Biochemist: The target is a bacterial Nudix hydrolase domain-containing protein: MSKSRVSAGLLMYRIVGGVLQVLLVHPGGPFFRTKDEGAWSIPKGEVEPGEDPQAAAVREFAEEIGVEPTGPLLALTPVEQKGGKVVHAWAVEGDCDTGAISCNTFTIEWPPRSGRRAEFAEIDRAAFFGPEEAMRKINAGQAPLIDELEKIVEGLA

The starting nanobody, numbered sequentially along its chain, is: EVQLVESGGGTVQPGGSLRLSCEVSGTGFRILLMGWDRQAPGKQRELVATIALGDLAFYADSVKGRFAISRDKDKNTVYLEMNNLKPEDTAVYYCDVEALWRGESDSHHSWGQGTQVTVSS

Structure prediction before any mutation:
Amino acid sequence: MSKSRVSAGLLMYRIVGGVLQVLLVHPGGPFFRTKDEGAWSIPKGEVEPGEDPQAAAVREFAEEIGVEPTGPLLALTPVEQKGGKVVHAWAVEGDCDTGAISCNTFTIEWPPRSGRRAEFAEIDRAAFFGPEEAMRKINAGQAPLIDELEKIVEGLA
Amino acid sequence: EVQLVESGGGTVQPGGSLRLSCEVSGTGFRILLMGWDRQAPGKQRELVATIALGDLAFYADSVKGRFAISRDKDKNTVYLEMNNLKPEDTAVYYCDVEALWRGESDSHHSWGQGTQVTVSS
Repeated sequence: MSKSRVSAGLLMYRIVGGVLQVLLVHPGGPFFRTKDEGAWSIPKGEVEPGEDPQAAAVREFAEEIGVEPTGPLLALTPVEQKGGKVVHAWAVEGDCDTGAISCNTFTIEWPPRSGRRAEFAEIDRAAFFGPEEAMRKINAGQAPLIDELEKIVEGLA
Repeated sequence: EVQLVESGGGTVQPGGSLRLSCEVSGTGFRILLMGWDRQAPGKQRELVATIALGDLAFYADSVKGRFAISRDKDKNTVYLEMNNLKPEDTAVYYCDVEALWRGESDSHHSWGQGTQVTVSS
């Protein structure tokens, strides 16, 4: 039986001047420094053994963004990324100061085999995007989340 | 726990080619780098090639232009295509991963048991 990794995350959105905007984050560290389109993701992390996926999504959002979401969570259809990773997601209406994100760090030998250890933030940027730009920025496997959110928001209007 | 399974080693004539593969399985970690080290008899283990997230690749000077590293993200598998092999490439080749374990902020290396590559006429 395949041992798929399961992640959970939040798709925070806001309506500004009647326009939907969604919060995405860009991975920190040296690996994606020159990559932009297709490199962004919803704030997410791995679900720990025995952990409720929705609780994991909230925990990871708070760890990466530094703010706890306060609104009702709307379940989205899980998506599958390359490598067999399943991402469970919830939409939440909210706002945050993307210039003041606070997240965990990691340490790696960098450059490889240099003997130097370097510390990087897990997330180096956060921003709200309109739907068209979000579709260009987001990991292709997560793109259906943006489409689903748009339909939900239109249906509520 | 992590398991690394190497394959593709063997004996080849000078100028020949081999393709090594390493499948990484397990849970509780996030792979940051995948690659290959080698150790010839009487020598220290040395880096051959490594590939990072985002497909950024690094090579030892001795193998640049002859070896190519790649990965299959769907299977957590790393490959080393070795072309124009020379007797000095004879060594045990070890799959290497640098990973970040759940709950830890400092990465760790794990190595496989190795696969023998022998280049002889």

Structural biologist: All structures and outcomes here come from computation, not experiment.

Biochemist: How do the binder replacements L32P, F58W, S105N and D106S compare with the start?

Structural biologist: They probably underperform it by far. Originally, binder L32 in CDR1 rests against target F31, F106 and I108. Proline may distort that loop, but the design has no reliable pose to single out a culprit. The start remains the parent sequence.

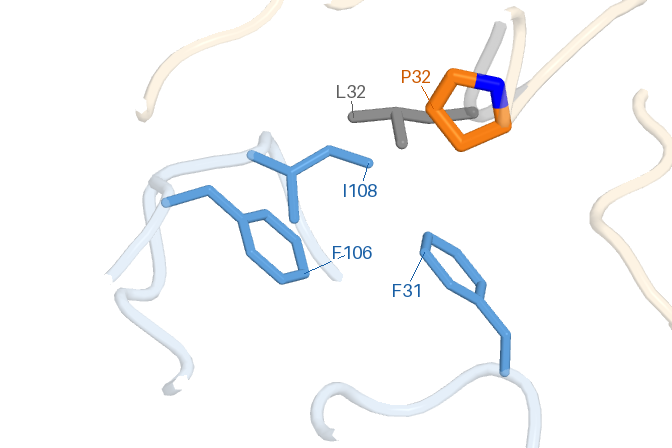
L32P overlaid on the parent pose, with the old side chain gray, the new one orange, and target F31, F106 and I108 blue. In every panel, a dashed line is a polar contact in that particular model; the text follows the consensus of the predictions, so the two can differ.

Biochemist: How do L32F, A52N and L100K look for binding?

Structural biologist: Poor; predicted binding deteriorates sharply. In the parent sequence, binder A52 meets target F31, and binder L100 meets target F106. Polar replacements might suit those rings badly, though their placement is uncertain.

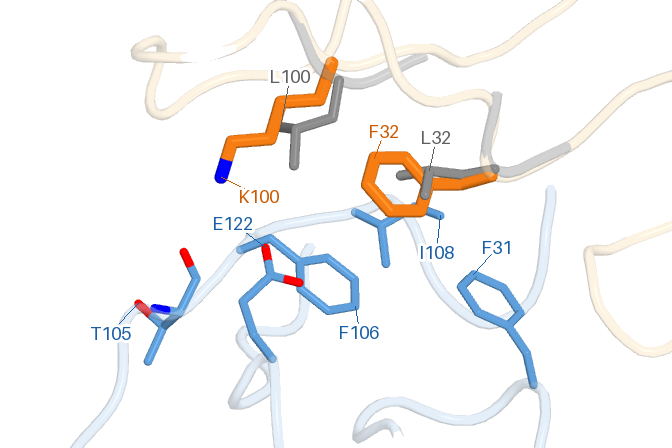
L100K and L32F overlaid on the parent pose, near target F31, F106 and I108.

Biochemist: Is the design with L53Y and S105L predicted to bind better?

Structural biologist: No, far worse, with no dependable pose. Binder L53 originally leans on target F31 and F32, where tyrosine may be too bulky. Binder S105 pairs backbones with target T107, which leucine could disturb indirectly.

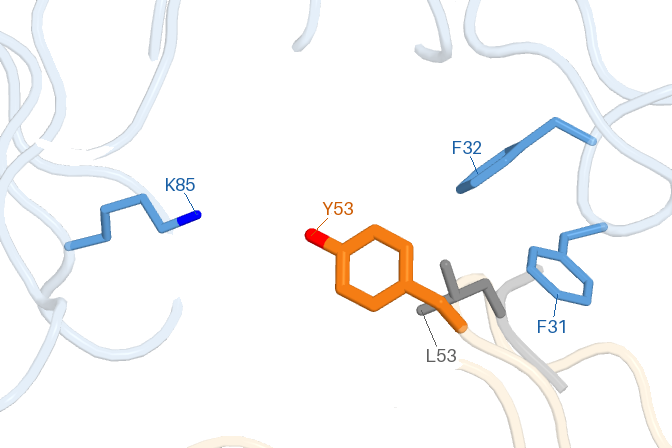
L53Y beside target F31, F32 and K85.

Biochemist: Would L32G, R102I and S107N tighten or loosen the grip?

Structural biologist: Loosen it greatly, in the prediction. The new contacts are unresolved, but glycine removes a hydrophobic side chain, and isoleucine cannot reproduce binder R102's salt bridge to target E46.

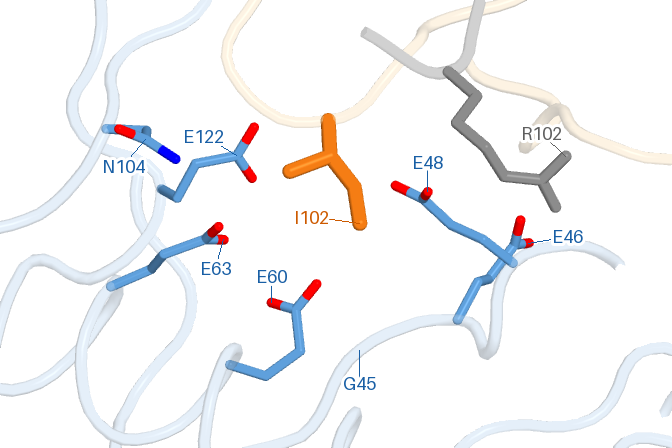
R102I overlaid on the parent pose, near target E46 and E48.

Biochemist: Characterise the binding outcome of L33I with L100H.

Structural biologist: Severely impaired binding is expected. Binder L33 and L100 originally touch target I108 and F106, respectively. Altered branching and a polar ring may fit this greasy surface poorly, although no trustworthy pose shows how.

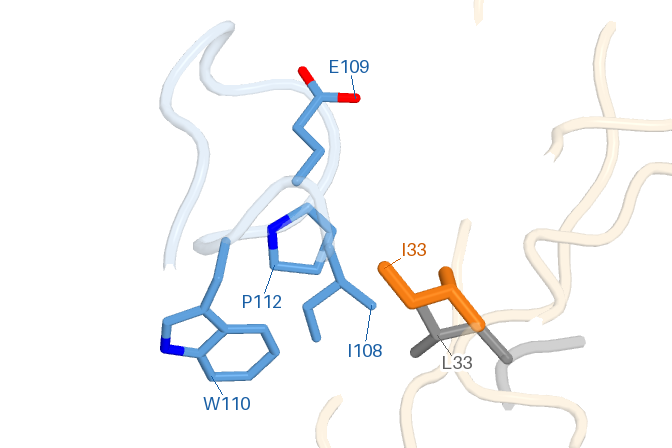
L33I near target I108, W110 and P112.

Biochemist: What happens to affinity with A52L, F58R, D96E and S105L?

Structural biologist: Predicted affinity falls steeply, leaving the pose uncertain. Binder F58 in CDR2 originally lies against target W110 and P112, a nonpolar patch that may disfavor arginine. Lengthening binder D96 could also misalign its salt bridge to target R113.

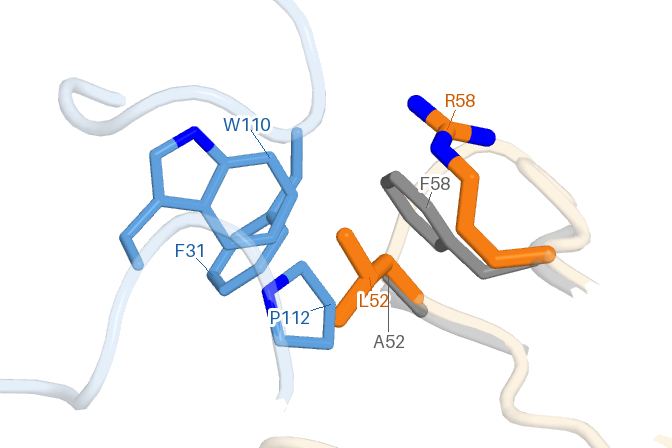
F58R and A52L overlaid on the parent pose, near target F31, W110 and P112.

Biochemist: Evaluate T50L, G54R and F58W against the parent sequence.

Structural biologist: They probably do much worse, and no clear pose emerges. Before replacement, binder T50 and F58 both touch target P112, while binder G54's backbone hydrogen-bonds to target K35. Enlarging all three may crowd CDR2.

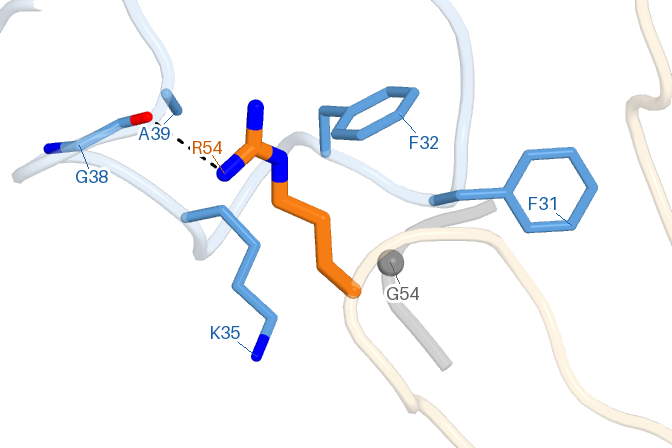
G54R near target F31, F32 and K35.

Biochemist: How do L32D, G54F and S107R look?

Structural biologist: Poor; modelled binding drops heavily, without a settled pose. Aspartate would bring charge into a hydrophobic cluster. Binder S107 originally hydrogen-bonds to target T107 and R117, and the latter could repel an incoming arginine.

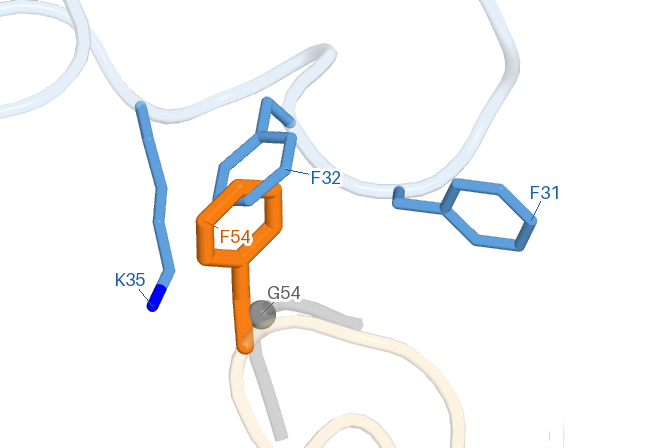
G54F overlaid on the parent pose, near target F31, F32 and K35.

Biochemist: Do G54L, L56F and D106G make a better binder?

Structural biologist: No, it is predicted to be far worse. Binder L56 and D106 only graze the target beforehand, and the new contacts are unknown. Bulk at binder position 54 or a floppier CDR3 might contribute.

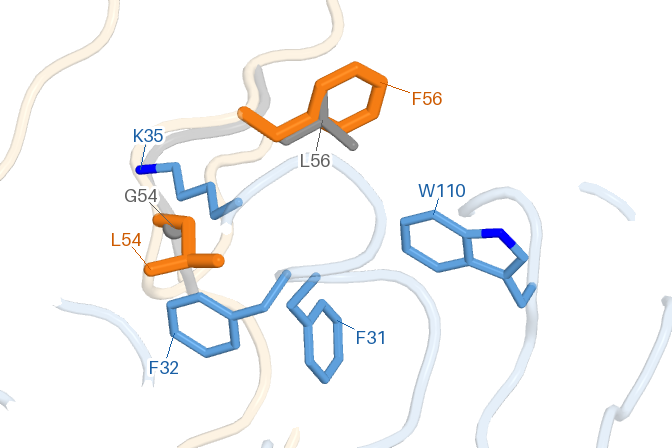
L56F and G54L overlaid on the parent pose, near target F31, K35 and W110.

Biochemist: Would L33S, E98Y and S105D tighten the grip or loosen it?

Structural biologist: They are expected to loosen it considerably. Binder L33 and E98 originally contact target I108, and E98 forms a salt bridge with target R117. Serine offers less packing and tyrosine no charge, plausible costs that the uncertain pose cannot confirm.

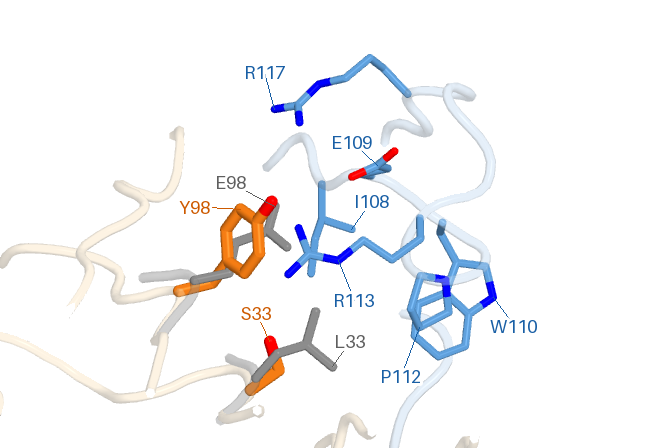
E98Y and L33S overlaid on the parent pose, near target I108, E109 and R117.

Biochemist: Characterise the outcome of L32F with E98Q.

Structural biologist: Improved binding is predicted, making this the parent sequence. Binder F32 keeps leucine's partners, target F31, F106 and I108, perhaps filling the cluster better. Binder Q98 retains the hydrogen bond to target E109's backbone but loses the salt bridge to target R117. Removing repulsion from E109 may compensate, though neither replacement is isolated.

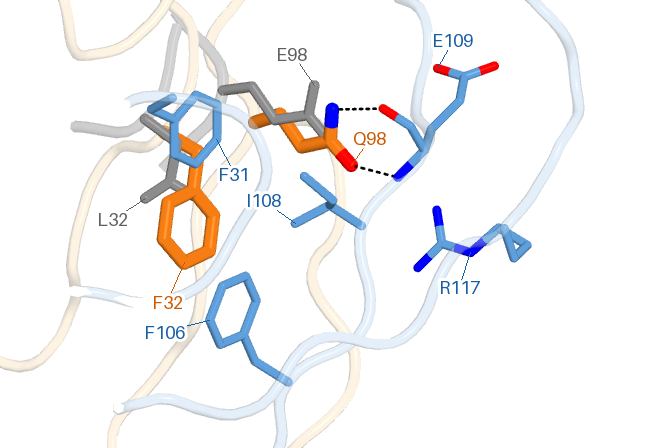
E98Q and L32F with target F31, F106, I108, E109 and R117.

Biochemist: What happens to affinity when L53W and S107P are introduced?

Structural biologist: Computed affinity plunges, and no convincing pose remains. Binder S107 pairs backbones with target T107 in the parent sequence; proline lacks an amide hydrogen and could break that pairing. Tryptophan may also crowd target F31 and F32.

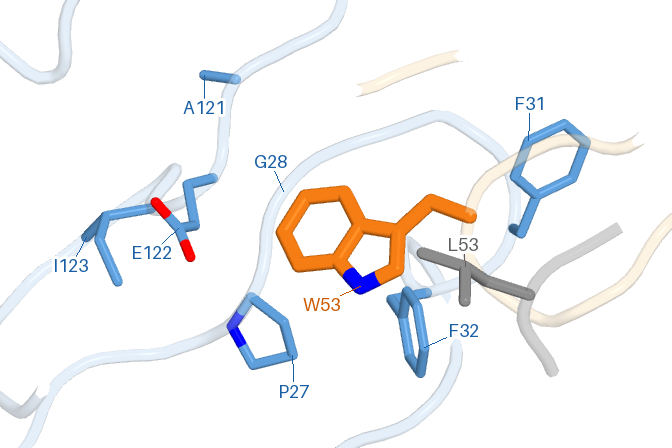
L53W near target F31, F32 and E122.

Biochemist: Evaluate A52G, L53E, G54A and S105T together.

Structural biologist: This design probably outperforms the parent sequence, and replaces it. Binder E53 still touches target F31 and F32, presumably through its methylenes. Binder A54 trades the hydrogen bond to target K35 for contact with target F32, while binder T105 preserves the backbone pairing. Binder L33 and L56 now reach target F31, perhaps because G52 leaves room. Binder R30 does lose its salt bridge to target E122.

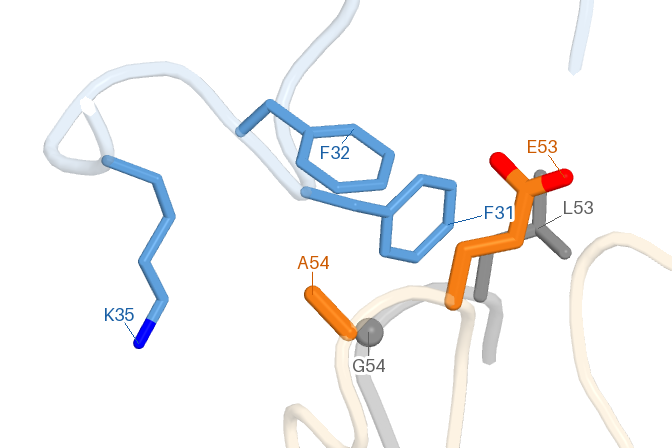
L53E and G54A beside target F31, F32 and K35.

Biochemist: How do T27S and R102Y look for binding?

Structural biologist: Unremarkable, with predicted binding about unchanged, so neither is kept. Binder position 27 skims target K3 either way. Binder Y102 replaces the salt bridge to target E46 with a hydrogen bond and packing, suggesting that charge is not essential there.

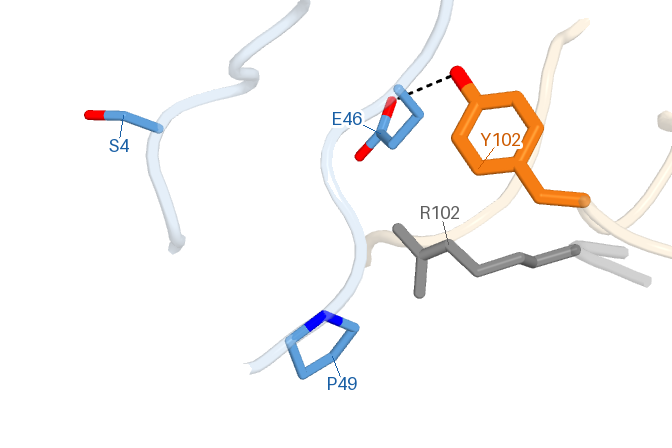
R102Y with target S4, E46 and P49.

Biochemist: Is the design with G52A and D96Y predicted to bind better?

Structural biologist: No, much worse. Binder A52 regains contact with target F31, while binder Y96 lies against target R113 without aspartate's salt bridge. Earlier parent sequences tolerate alanine, so the lost charge pair is the likelier cause.

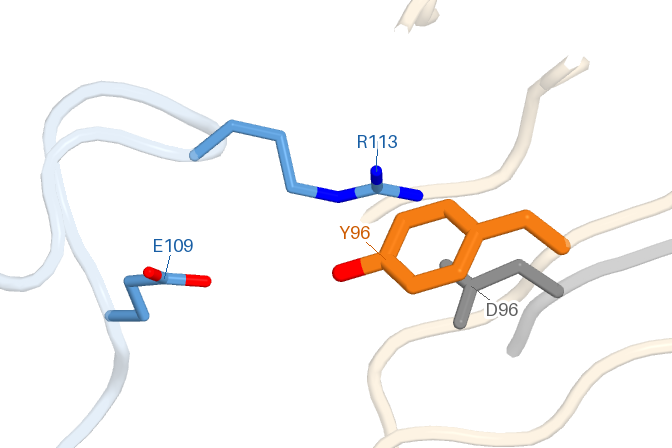
D96Y beside target E109 and R113.

Biochemist: Would A57I, A99K and L100N tighten or loosen the grip?

Structural biologist: Tighten it, by prediction, and all three join the parent sequence. Binder positions 57 and 99 make no lasting target contact before or after, and position 100 still just brushes target F106. Binder A54 and D74 gain packing against target F31 and G83, respectively, but the contacts don't clearly explain the improvement.

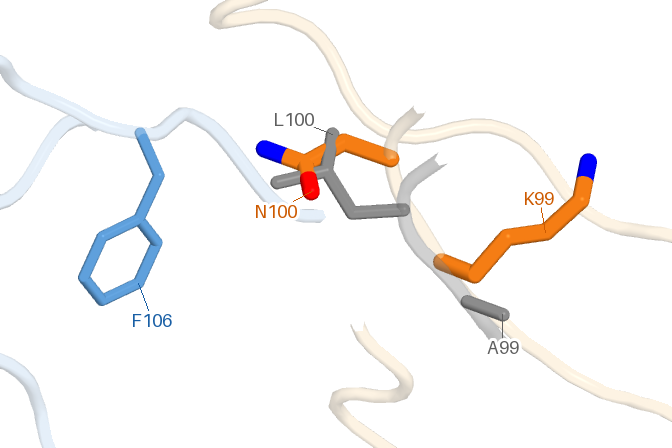
L100N and A99K with target F106.

Biochemist: Characterise the outcome of R30F with R102S.

Structural biologist: Greatly impaired binding is predicted. Neither new residue holds onto the target, and the pose shifts. Binder R30 is already marginal, so losing binder R102's contacts with target E46 and E48 probably matters more.

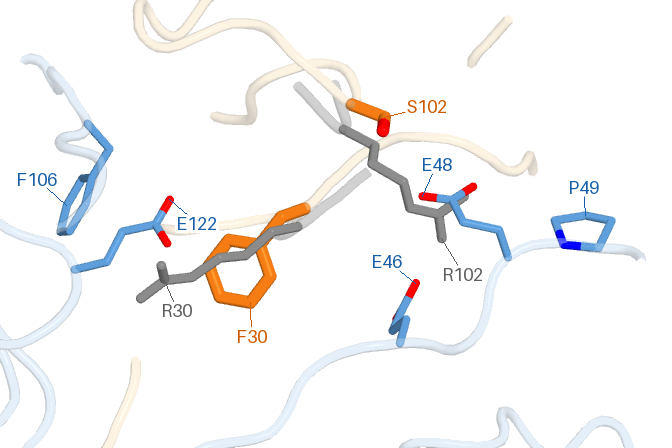
R102S and R30F with target E46, E48, F106 and E122.

Biochemist: What happens to affinity with G26Y, A54S and N100W?

Structural biologist: Predicted affinity falls sharply, despite new contacts. Binder S54 hydrogen-bonds to target F31's backbone, binder W100 meets target F106 and E122, and binder Y26 grazes target R5. Meanwhile, binder R102 abandons target E46 and E48 for E60, E63 and E122. That rearrangement may be costly, but the cause is unclear.

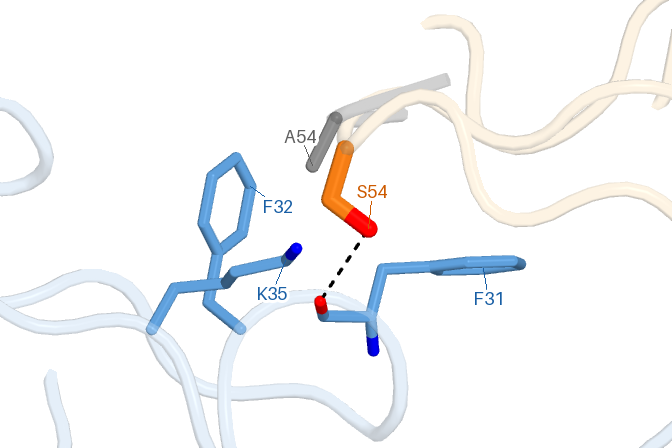
A54S beside target F31, F32 and K35.

Biochemist: Which design is best overall?

Structural biologist: The one carrying L32F, A52G, L53E, G54A, A57I, E98Q, A99K, L100N and S105T. It is predicted to bind far better than the start, with moderate confidence in its interface. Its sequence is: EVQLVESGGGTVQPGGSLRLSCEVSGTGFRIFLMGWDRQAPGKQRELVATIGEADLIFYADSVKGRFAISRDKDKNTVYLEMNNLKPEDTAVYYCDVQKNWRGETDSHHSWGQGTQVTVSS

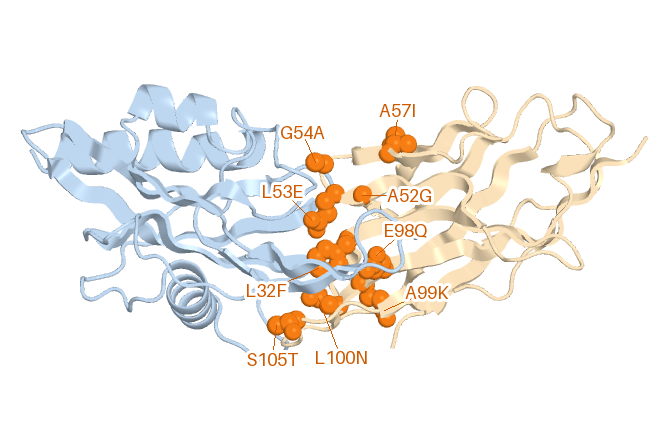
The final complex, with the target pale blue, the binder pale orange and side chains differing from the start as orange spheres.

Biochemist: What does this target want from a binder?

Structural biologist: The predictions favor hydrophobic cover for target F31, F106, I108, W110 and P112, supplied by binder F32, L33, L56 and F58, with small residues at binder positions 52 and 54. They favor acidic binder D37 and D96 facing target R113, neutral Q98 beside target E109, and a long hydrogen-bond donor at binder position 102, arginine or tyrosine, reaching target E46. Binder T105 and S107 supply backbone pairing with target T107.

They disfavor designs with proline, glycine or aspartate at binder position 32, large rings at 53, bulk at 54, no acid at 96, serine at 102, or proline at 107. Because every design combines replacements, each of these preferences remains an inference.